A site that mixes oily and charged groups poses a chemical problem: a binder must cover the hydrocarbon without stranding the charges or the exposed backbone. The target here was a helix-turn-helix transcriptional regulator from Burkholderiaceae, or possibly one domain of it, with leucines lying beside glutamates and an arginine. The binder was a nanobody. All structures and binding outcomes came from computed predictions of the interface, not from measurement.

Target sequence: MLLRKAFGLSVSSERKARNLTQAELAELANVHLSALSALERGLRPANMDTMETVSKALGVPLSILFRRAEDLLETNPSR

Starting nanobody: DVQLQASGGGSVQAGGSLRLSCVASQNISSFKLLGWYRQVPGSQRERVALIIRGKITLAGSVEGRFTISRDNAKNSIYLQMNNLKPEDSAVYYCRALNSSDYWGQGTQVTVSS

This is the structural model for those sequences.
């Protein structure tokens, strides 16, 4: 599993825990829905400003999102 | 610490109207998401009407019947519910979200046929 995929899963999990749709989180974060969807799916690299904006909209520190992403990588290594 | 007080619920016959109110203990302009959710026992809370950074979104099942509004001076949000149906019967919860997530204690709406 790539880091960007694991990070996207981390974001998706936290969003769902807060009972938010992607459209709602995108609106909260003032980002395009397509950008949030791509971030959560790990389709392309996200810049650090976007990651920070999404972290703030979720109310979850970026360090926590990355720690959870790294935990997923340890249990789901990629080639 | 933010407290939300929901009120205005009650019993009404189908076709009737109710107006729900939610008063916050502090300025609501700091919240990016304000809204109303409802829950029937045994189900998840479902979104009814939201204001997110000023944009209003309504659940499809209430569109044209329900209106959400806010009054910053009174630290309040409102849900005007018209043409009520028995399937609108639920506990209605208000929500205010910024970095922290706050919920009201709920107000019961019961619509009899």
């Amino acid at each position: 599993m790539l880091l960007r995929k694991a990070f996207g899963l981390s974001v998706s999990s936290e969003r769902k825990a807060r009972n938010l749709t992607q459209a709602e989180l995108a609106e909260l974060a003032n980002v395009h829905l397509s950008a949030l969807s791509a971030l959560e799916r790990g389709l392309r690299p996200a810049n650090m400003d976007t990651m920070e904006t999404v972290s703030k909209a979720l109310g979850v520190p970026l360090s926590i999102l990355f720690r959870r992403a790294e935990d997923l990588l340890e249990t789901n290594p990629s080639r | 610490d933010v407290q939300l007080q929901a009120s205005g619920g009650g019993s009404v016959q189908a076709g009737g109207s109710l107006r729900l109110s939610c008063v916050a203990s502090q300025n609501i302009s700091s919240f990016k998401l304000l809204g109303w959710y409802r829950q029937v026992p045994g189900s998840q809370r479902e979104r009814v009407a939201l204001i997110i950074r000023g944009k209003i979104t309504l659940a499809g099942s209430v569109e044209g019947r329900f209106t959400i509004s806010r009054d910053n001076a009174k630290n309040s949000i409102y849900l005007q519910m018209n043409n009520l149906k028995p399937e609108d019967s639920a506990v209605y919860y208000c929500r205010a979200l910024n970095s922290s997530d706050y919920w009201g204690q709920g107000t019961q709406v019961t619509v009899s046929s």

Residues are numbered sequentially along each chain, not by an antibody convention. In the starting model, the nanobody touched the target through its three binding loops (CDR1, CDR2 and CDR3) and through framework Arg47, which hydrogen-bonded to target Asn19 and formed a salt bridge with Glu24. Each variant was made from, and compared with, the best design so far, called the template.

## Variant 1: position 50

Leucine 50 in CDR2, which rested against target Glu24, was changed to arginine. The prediction was a far worse binder, with no reliable pose. Arginine might seem a natural partner for glutamate, but the binder's Arg47 already served that role, and a longer side chain may not have fitted.

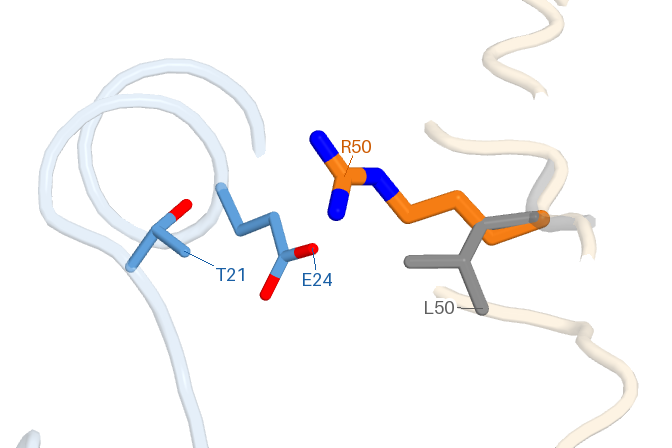
Leucine 50 to arginine, overlaid on the template's pose near target Thr21 and Glu24, with the old side chain gray, the new one orange and target residues blue. Dashes in these pictures mark polar contacts in a single prediction; the text counts only contacts that most of the models share.

## Variant 2: position 32

Lysine 32 in CDR1, which only grazed target Leu28, became valine. Taken alone, this mutation was predicted to give much looser binding than the template. No dependable pose emerged, and so faint an original contact does not explain the loss.

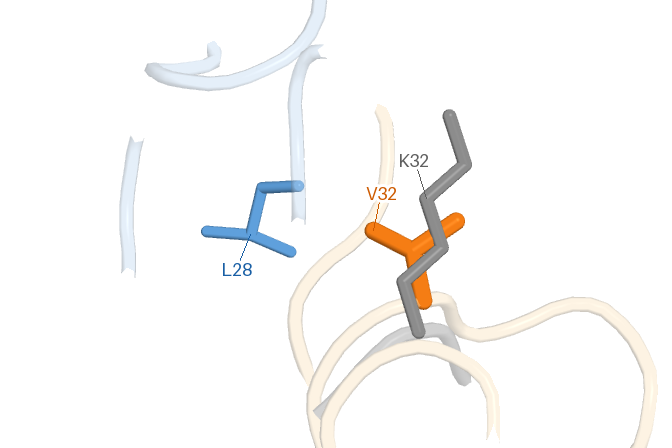
Lysine 32 to valine, with target Leu28.

## Variant 3: positions 33 and 95

Leucine 33 to glycine was paired with arginine 95 to histidine. The CDR1 leucine had lain against target Leu28, and the CDR3 arginine had hydrogen-bonded to the backbone of target Arg18. Together the mutations greatly weakened predicted binding and left the pose uncertain. Lost hydrophobic cover, shorter reach to the backbone, or both could have been responsible.

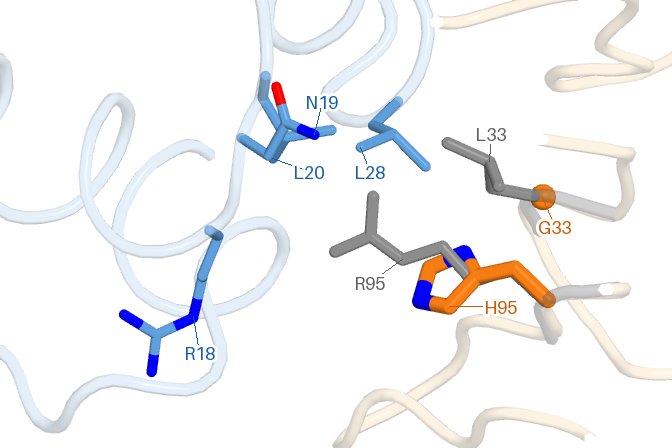
Leucine 33 to glycine and arginine 95 to histidine, overlaid on the template's pose near target Arg18, Leu20 and Leu28.

## Variant 4: positions 95 and 97

Arginine 95, the partner of the target's Arg18 backbone, became asparagine, while leucine 97 in CDR3, which met target Leu20, became isoleucine. The computed advantage went plainly to the template. The variant could not be placed with confidence. Asparagine may have been too short, although isoleucine's different branching could also have mattered.

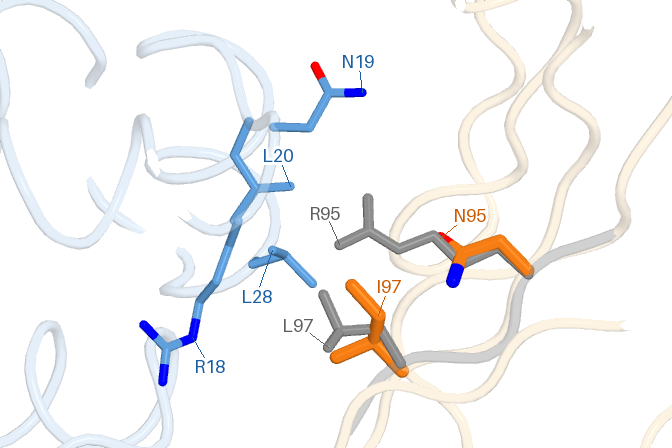
Arginine 95 to asparagine and leucine 97 to isoleucine, overlaid on the template's pose near target Arg18, Asn19 and Leu20.

## Variant 5: position 52

Isoleucine 52 in CDR2, nestled against target Glu24, Glu27 and Leu28, was changed to threonine. The result was a much poorer predicted binder that lacked a trustworthy pose. Glutamates have hydrocarbon stems, and the smaller, polar threonine probably covered these and the leucine less well.

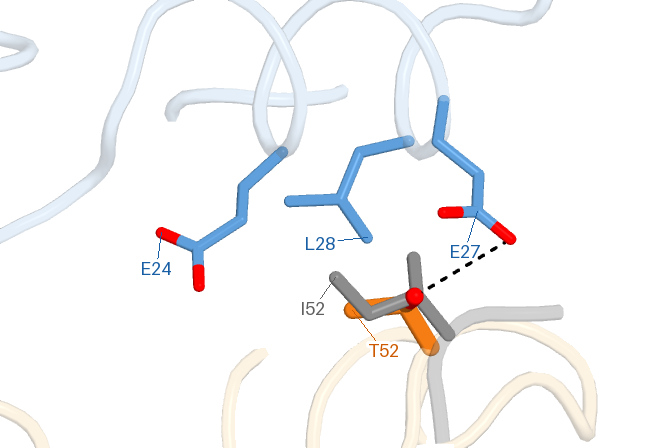
Isoleucine 52 to threonine, with target Glu24, Glu27 and Leu28.

## Variant 6: positions 30 and 97

Serine 30 to arginine accompanied leucine 97 to tyrosine. The CDR1 serine had no steady target contact, while the leucine touched target Leu20. The modelling suggested that this variant may well bind more tightly, and it became the template. Tyr97 lay against target Arg18, Leu20 and Leu28 and hydrogen-bonded to the backbone of Ala57 and Leu58. The binder's Arg30 found no lasting partner, so the ring was the likelier contributor, though neither mutation was tested alone.

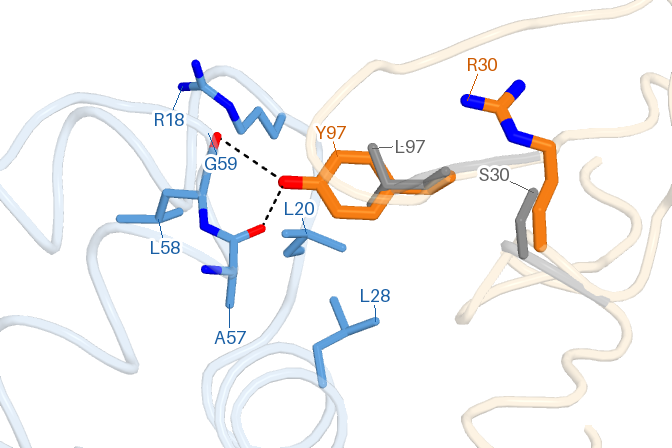
Serine 30 to arginine and leucine 97 to tyrosine, with target Arg18, Leu20, Leu28, Ala57 and Leu58.

## Variant 7: position 50

Leucine 50, beside target Glu24, was changed to phenylalanine. This sharply weakened predicted binding, and no convincing pose remained. Since both a charged and a hydrophobic enlargement had fared poorly, space here was probably limited.

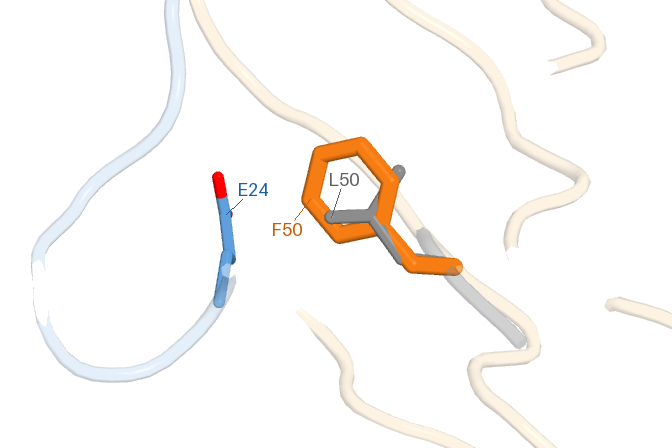
Leucine 50 to phenylalanine, overlaid on the template's pose near target Glu24.

## Variant 8: positions 53 and 97

Arginine 53 to phenylalanine was combined with tyrosine 97 to arginine. The CDR2 arginine had made a salt bridge and a backbone hydrogen bond with target Glu27, hydrogen-bonded to Asn30 and touched Leu28. The tyrosine had spanned target Arg18, Leu20 and Leu28 and bonded to the Ala57 and Leu58 backbone. The prediction strongly favored the template. The binder adopted a different pose, with Phe53 against target Leu20, Glu24 and Glu27, and Arg97 against Leu28 and Ala57. Losing the polar bonds at both positions may have unseated it.

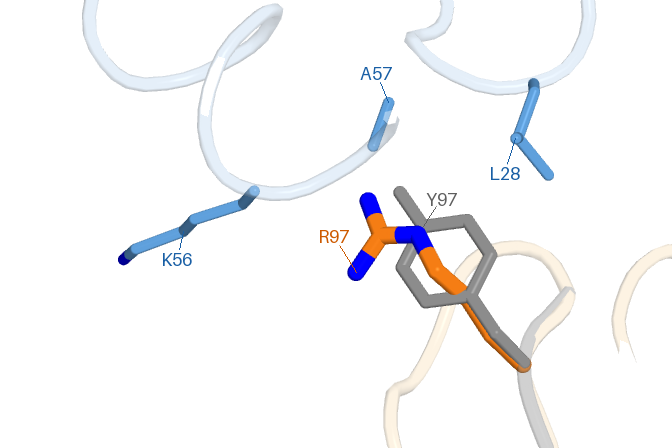
Tyrosine 97 to arginine, with the old binder overlaid on the new pose near target Leu28, Lys56 and Ala57.

## Variant 9: position 95

Arginine 95, now hydrogen-bonded to the backbone of both target Arg18 and Asn19, became proline. A far worse binder was predicted, with no settled pose. Proline cannot donate hydrogen bonds and may also have distorted the base of CDR3.

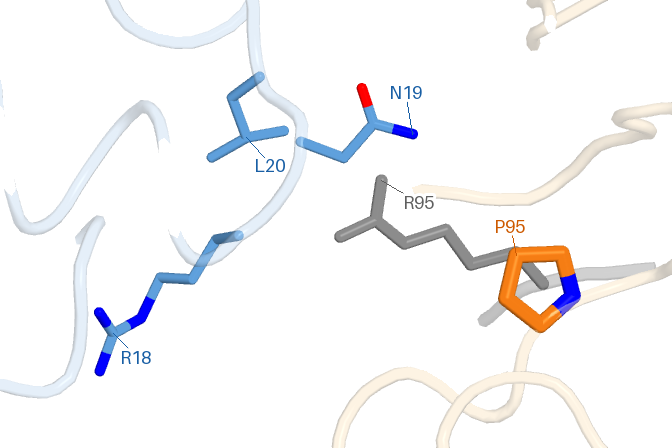
Arginine 95 to proline, overlaid on the template's pose near target Arg18, Asn19 and Leu20.

## Variant 10: positions 32 and 101

Lysine 32 to arginine came with aspartate 101 to phenylalanine in CDR3. The old residues had merely brushed target Leu28 and Arg18, respectively. This variant was expected to bind much less tightly than the template, and its placement was unreliable. Those light contacts do not account for the result, and the two effects could not be separated.

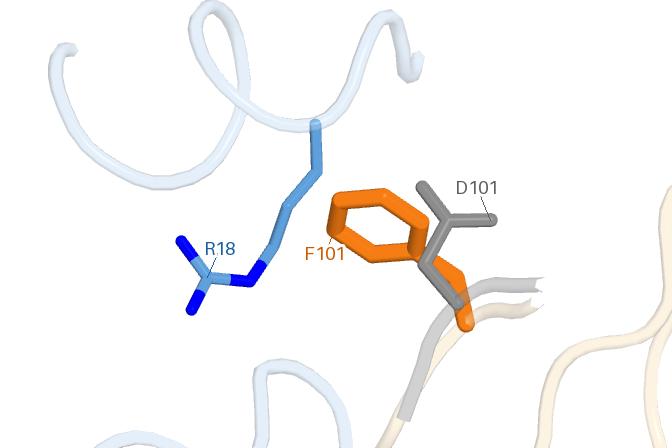
Aspartate 101 to phenylalanine, with target Arg18.

## Variant 11: position 33

Leucine 33, by now in only light contact with target Leu20 and Leu28, became histidine. The mutation greatly weakened modelled binding and gave no credible pose. A polar ring was probably a poor neighbor for two leucines, which offer no side-chain hydrogen bonds to replace those it makes with water.

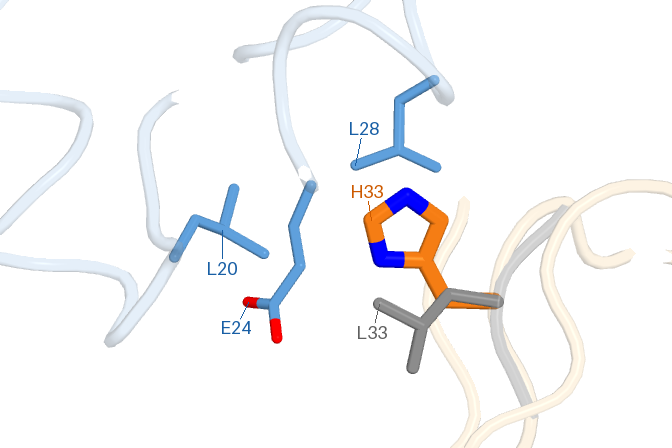
Leucine 33 to histidine, overlaid on the template's pose near target Leu20, Glu24 and Leu28.

## Variant 12: position 95

Arginine 95, which held the backbone of target Arg18 and Asn19, was changed to tyrosine. The template kept a large predicted advantage, and the variant's pose was unresolved. Every substitution here had accompanied a loss, suggesting that arginine's flexible reach and multiple hydrogen-bond donors were hard to replace.

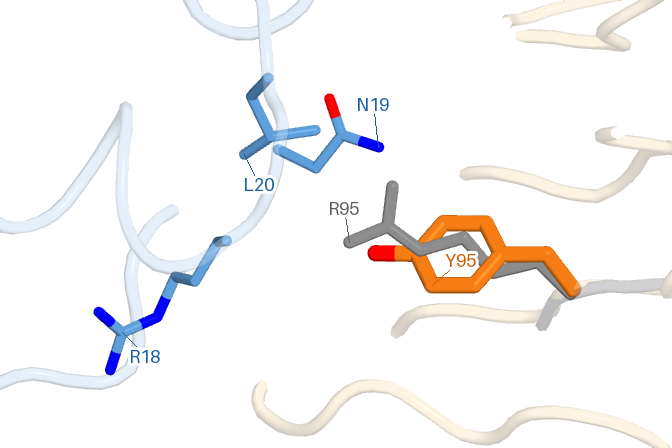
Arginine 95 to tyrosine, overlaid on the template's pose near target Arg18, Asn19 and Leu20.

## Variant 13: position 32

Lysine 32, at the fringe of target Leu28, became tryptophan. The prediction was a worse binder. Trp32 did settle against target Leu28 and Ala57, but the binder's Arg53 lost its packing with Leu28 and all contact with Asn30, gaining only a hydrogen bond to the Leu28 backbone. The new contacts apparently did not repay that disturbance, although this leaves the other losses at position 32 unexplained.

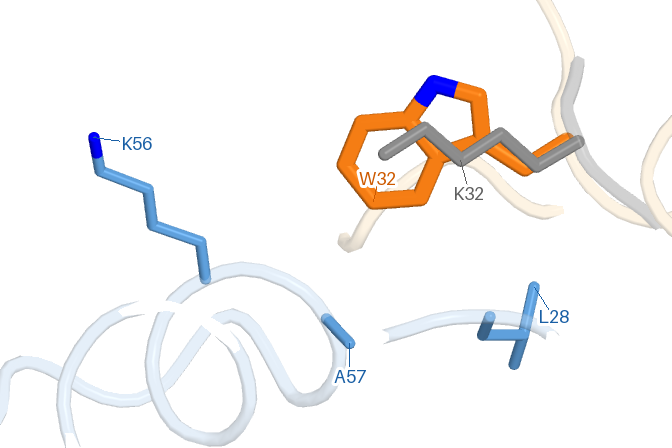
Lysine 32 to tryptophan, with target Leu28, Lys56 and Ala57.

## Variant 14: position 55

Lysine 55 in CDR2, which lightly touched target Glu27, became tyrosine. Taken alone, the mutation was computed to give far looser binding than the template. No firm pose was found. A positive charge near the glutamate may have helped even without a salt bridge.

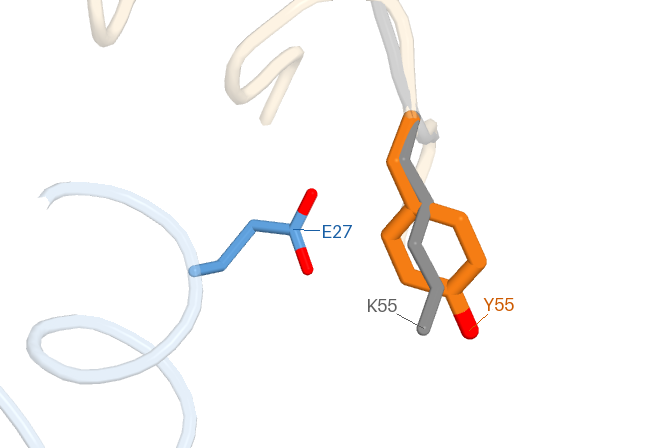
Lysine 55 to tyrosine, overlaid on the template's pose near target Glu27.

## Variant 15: positions 33 and 97

Leucine 33 to phenylalanine was paired with tyrosine 97 to phenylalanine. The leucine had skimmed target Leu20 and Leu28, while the tyrosine covered both, along with Arg18, and bonded to the Ala57 and Leu58 backbone. The pair strengthened predicted binding and was carried forward. Phe33 pressed against target Leu20, Glu24 and Leu28. Phe97 gave up the hydrogen bonds but contacted target Arg18, Leu20, Leu28 and Leu58. Fuller hydrophobic cover probably outweighed the lost bonds, though neither mutation could be credited separately.

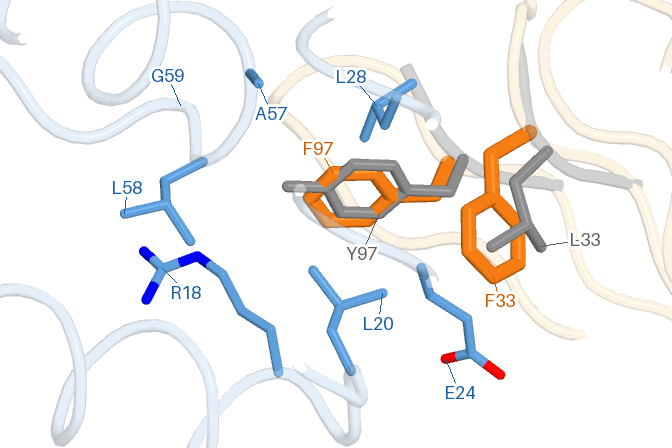
Leucine 33 and tyrosine 97 to phenylalanine, with target Arg18, Leu20, Glu24, Leu28 and Leu58.

## Variant 16: positions 52 and 97

Isoleucine 52 to lysine accompanied phenylalanine 97 to tyrosine. The isoleucine had sat against target Glu24, Glu27 and Leu28, and the phenylalanine against Arg18, Leu20, Leu28 and Leu58. The predicted advantage lay heavily with the template, and the variant had no reliable pose. Tyrosine had been accommodated earlier, so suspicion fell on the charged lysine, but tyrosine might also have suited the new Phe33 poorly.

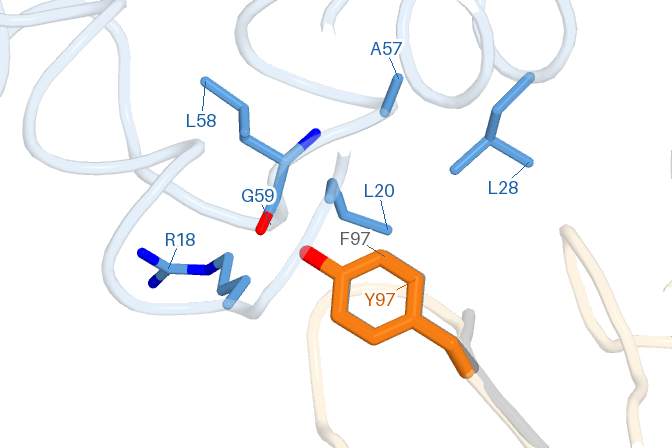
Phenylalanine 97 to tyrosine, overlaid on the template's pose near target Arg18, Leu20, Leu28 and Leu58.

## Variant 17: position 99

Serine 99 in CDR3, which brushed the target from Lys56 to Gly59, became glycine. A better binder was predicted, and it became the template. Gly99 lightly touched target Arg18, Ala57, Leu58 and Gly59. These contacts hardly explain the gain, but glycine may have let the loop turn more comfortably.

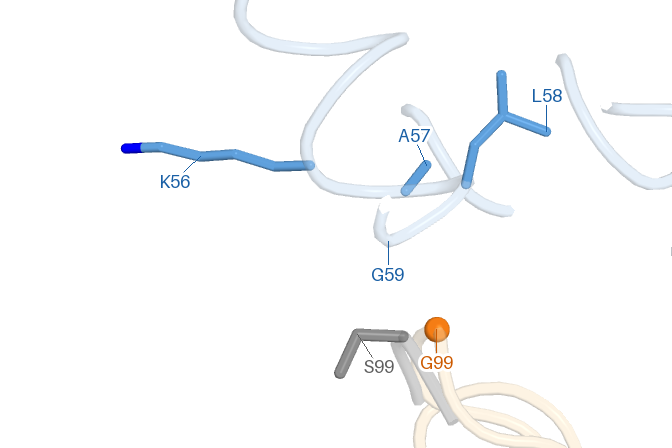
Serine 99 to glycine, with target Lys56, Ala57, Leu58 and Gly59.

## Variant 18: position 97

Phenylalanine 97, lying against target Arg18, Leu20 and Leu28, became valine. This variant was predicted to bind far less tightly than the template. Val97 made no sustained target contact, and a new hydrogen bond from the binder's Gly99 backbone to target Arg18 did not compensate. Valine was probably too short to reach the leucines.

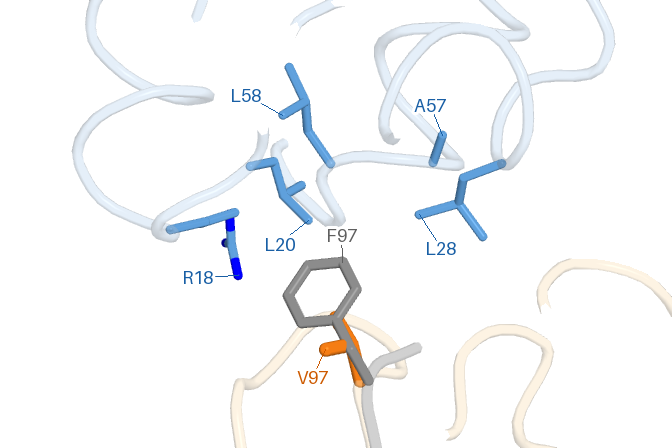
Phenylalanine 97 to valine, with target Arg18, Leu20, Leu28, Ala57 and Leu58.

## The resulting design

Variant 17 was the best overall, with a confidently modelled interface and far better predicted binding than the starting nanobody. It carried serine 30 to arginine, leucine 33 to phenylalanine, leucine 97 to phenylalanine and serine 99 to glycine.

Final nanobody: DVQLQASGGGSVQAGGSLRLSCVASQNISRFKFLGWYRQVPGSQRERVALIIRGKITLAGSVEGRFTISRDNAKNSIYLQMNNLKPEDSAVYYCRAFNGSDYWGQGTQVTVSS

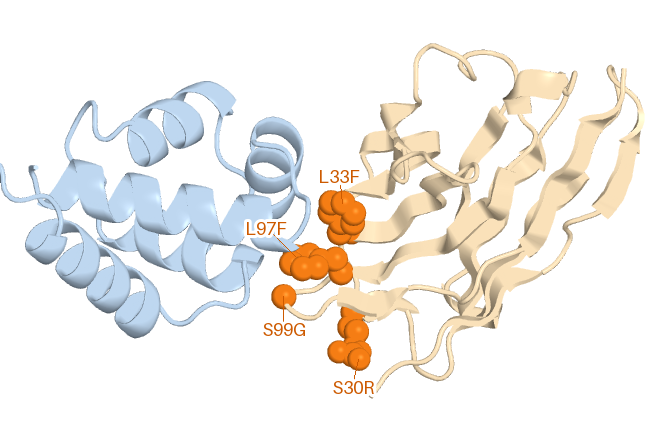
The final complex, with the target pale blue, the binder pale orange and side chains that differ from the start as orange spheres.

The predictions favored a hydrophobic center bordered by arginines. At the center, the binder's Phe33 and Phe97 covered target Leu20 and Leu28, while its aliphatic Leu50 and Ile52 fitted against the target helix, both at Glu24 and the isoleucine also at Glu27 and Leu28. At the border, binder Arg47 engaged target Asn19 and Glu24, Arg53 engaged Glu27 and Asn30, and Arg95 reached the backbone of Arg18 and Asn19. Arg47 was never varied, so its importance rested on contacts alone. The predictions also favored glycine at binder position 99 and keeping Lys32 and Lys55, despite their modest contacts.

They argued against enlarging binder position 50, putting small or strongly polar side chains at 33 and 52, shortening the side chain at 97, replacing Arg95, or adding contacts that disturbed Arg53.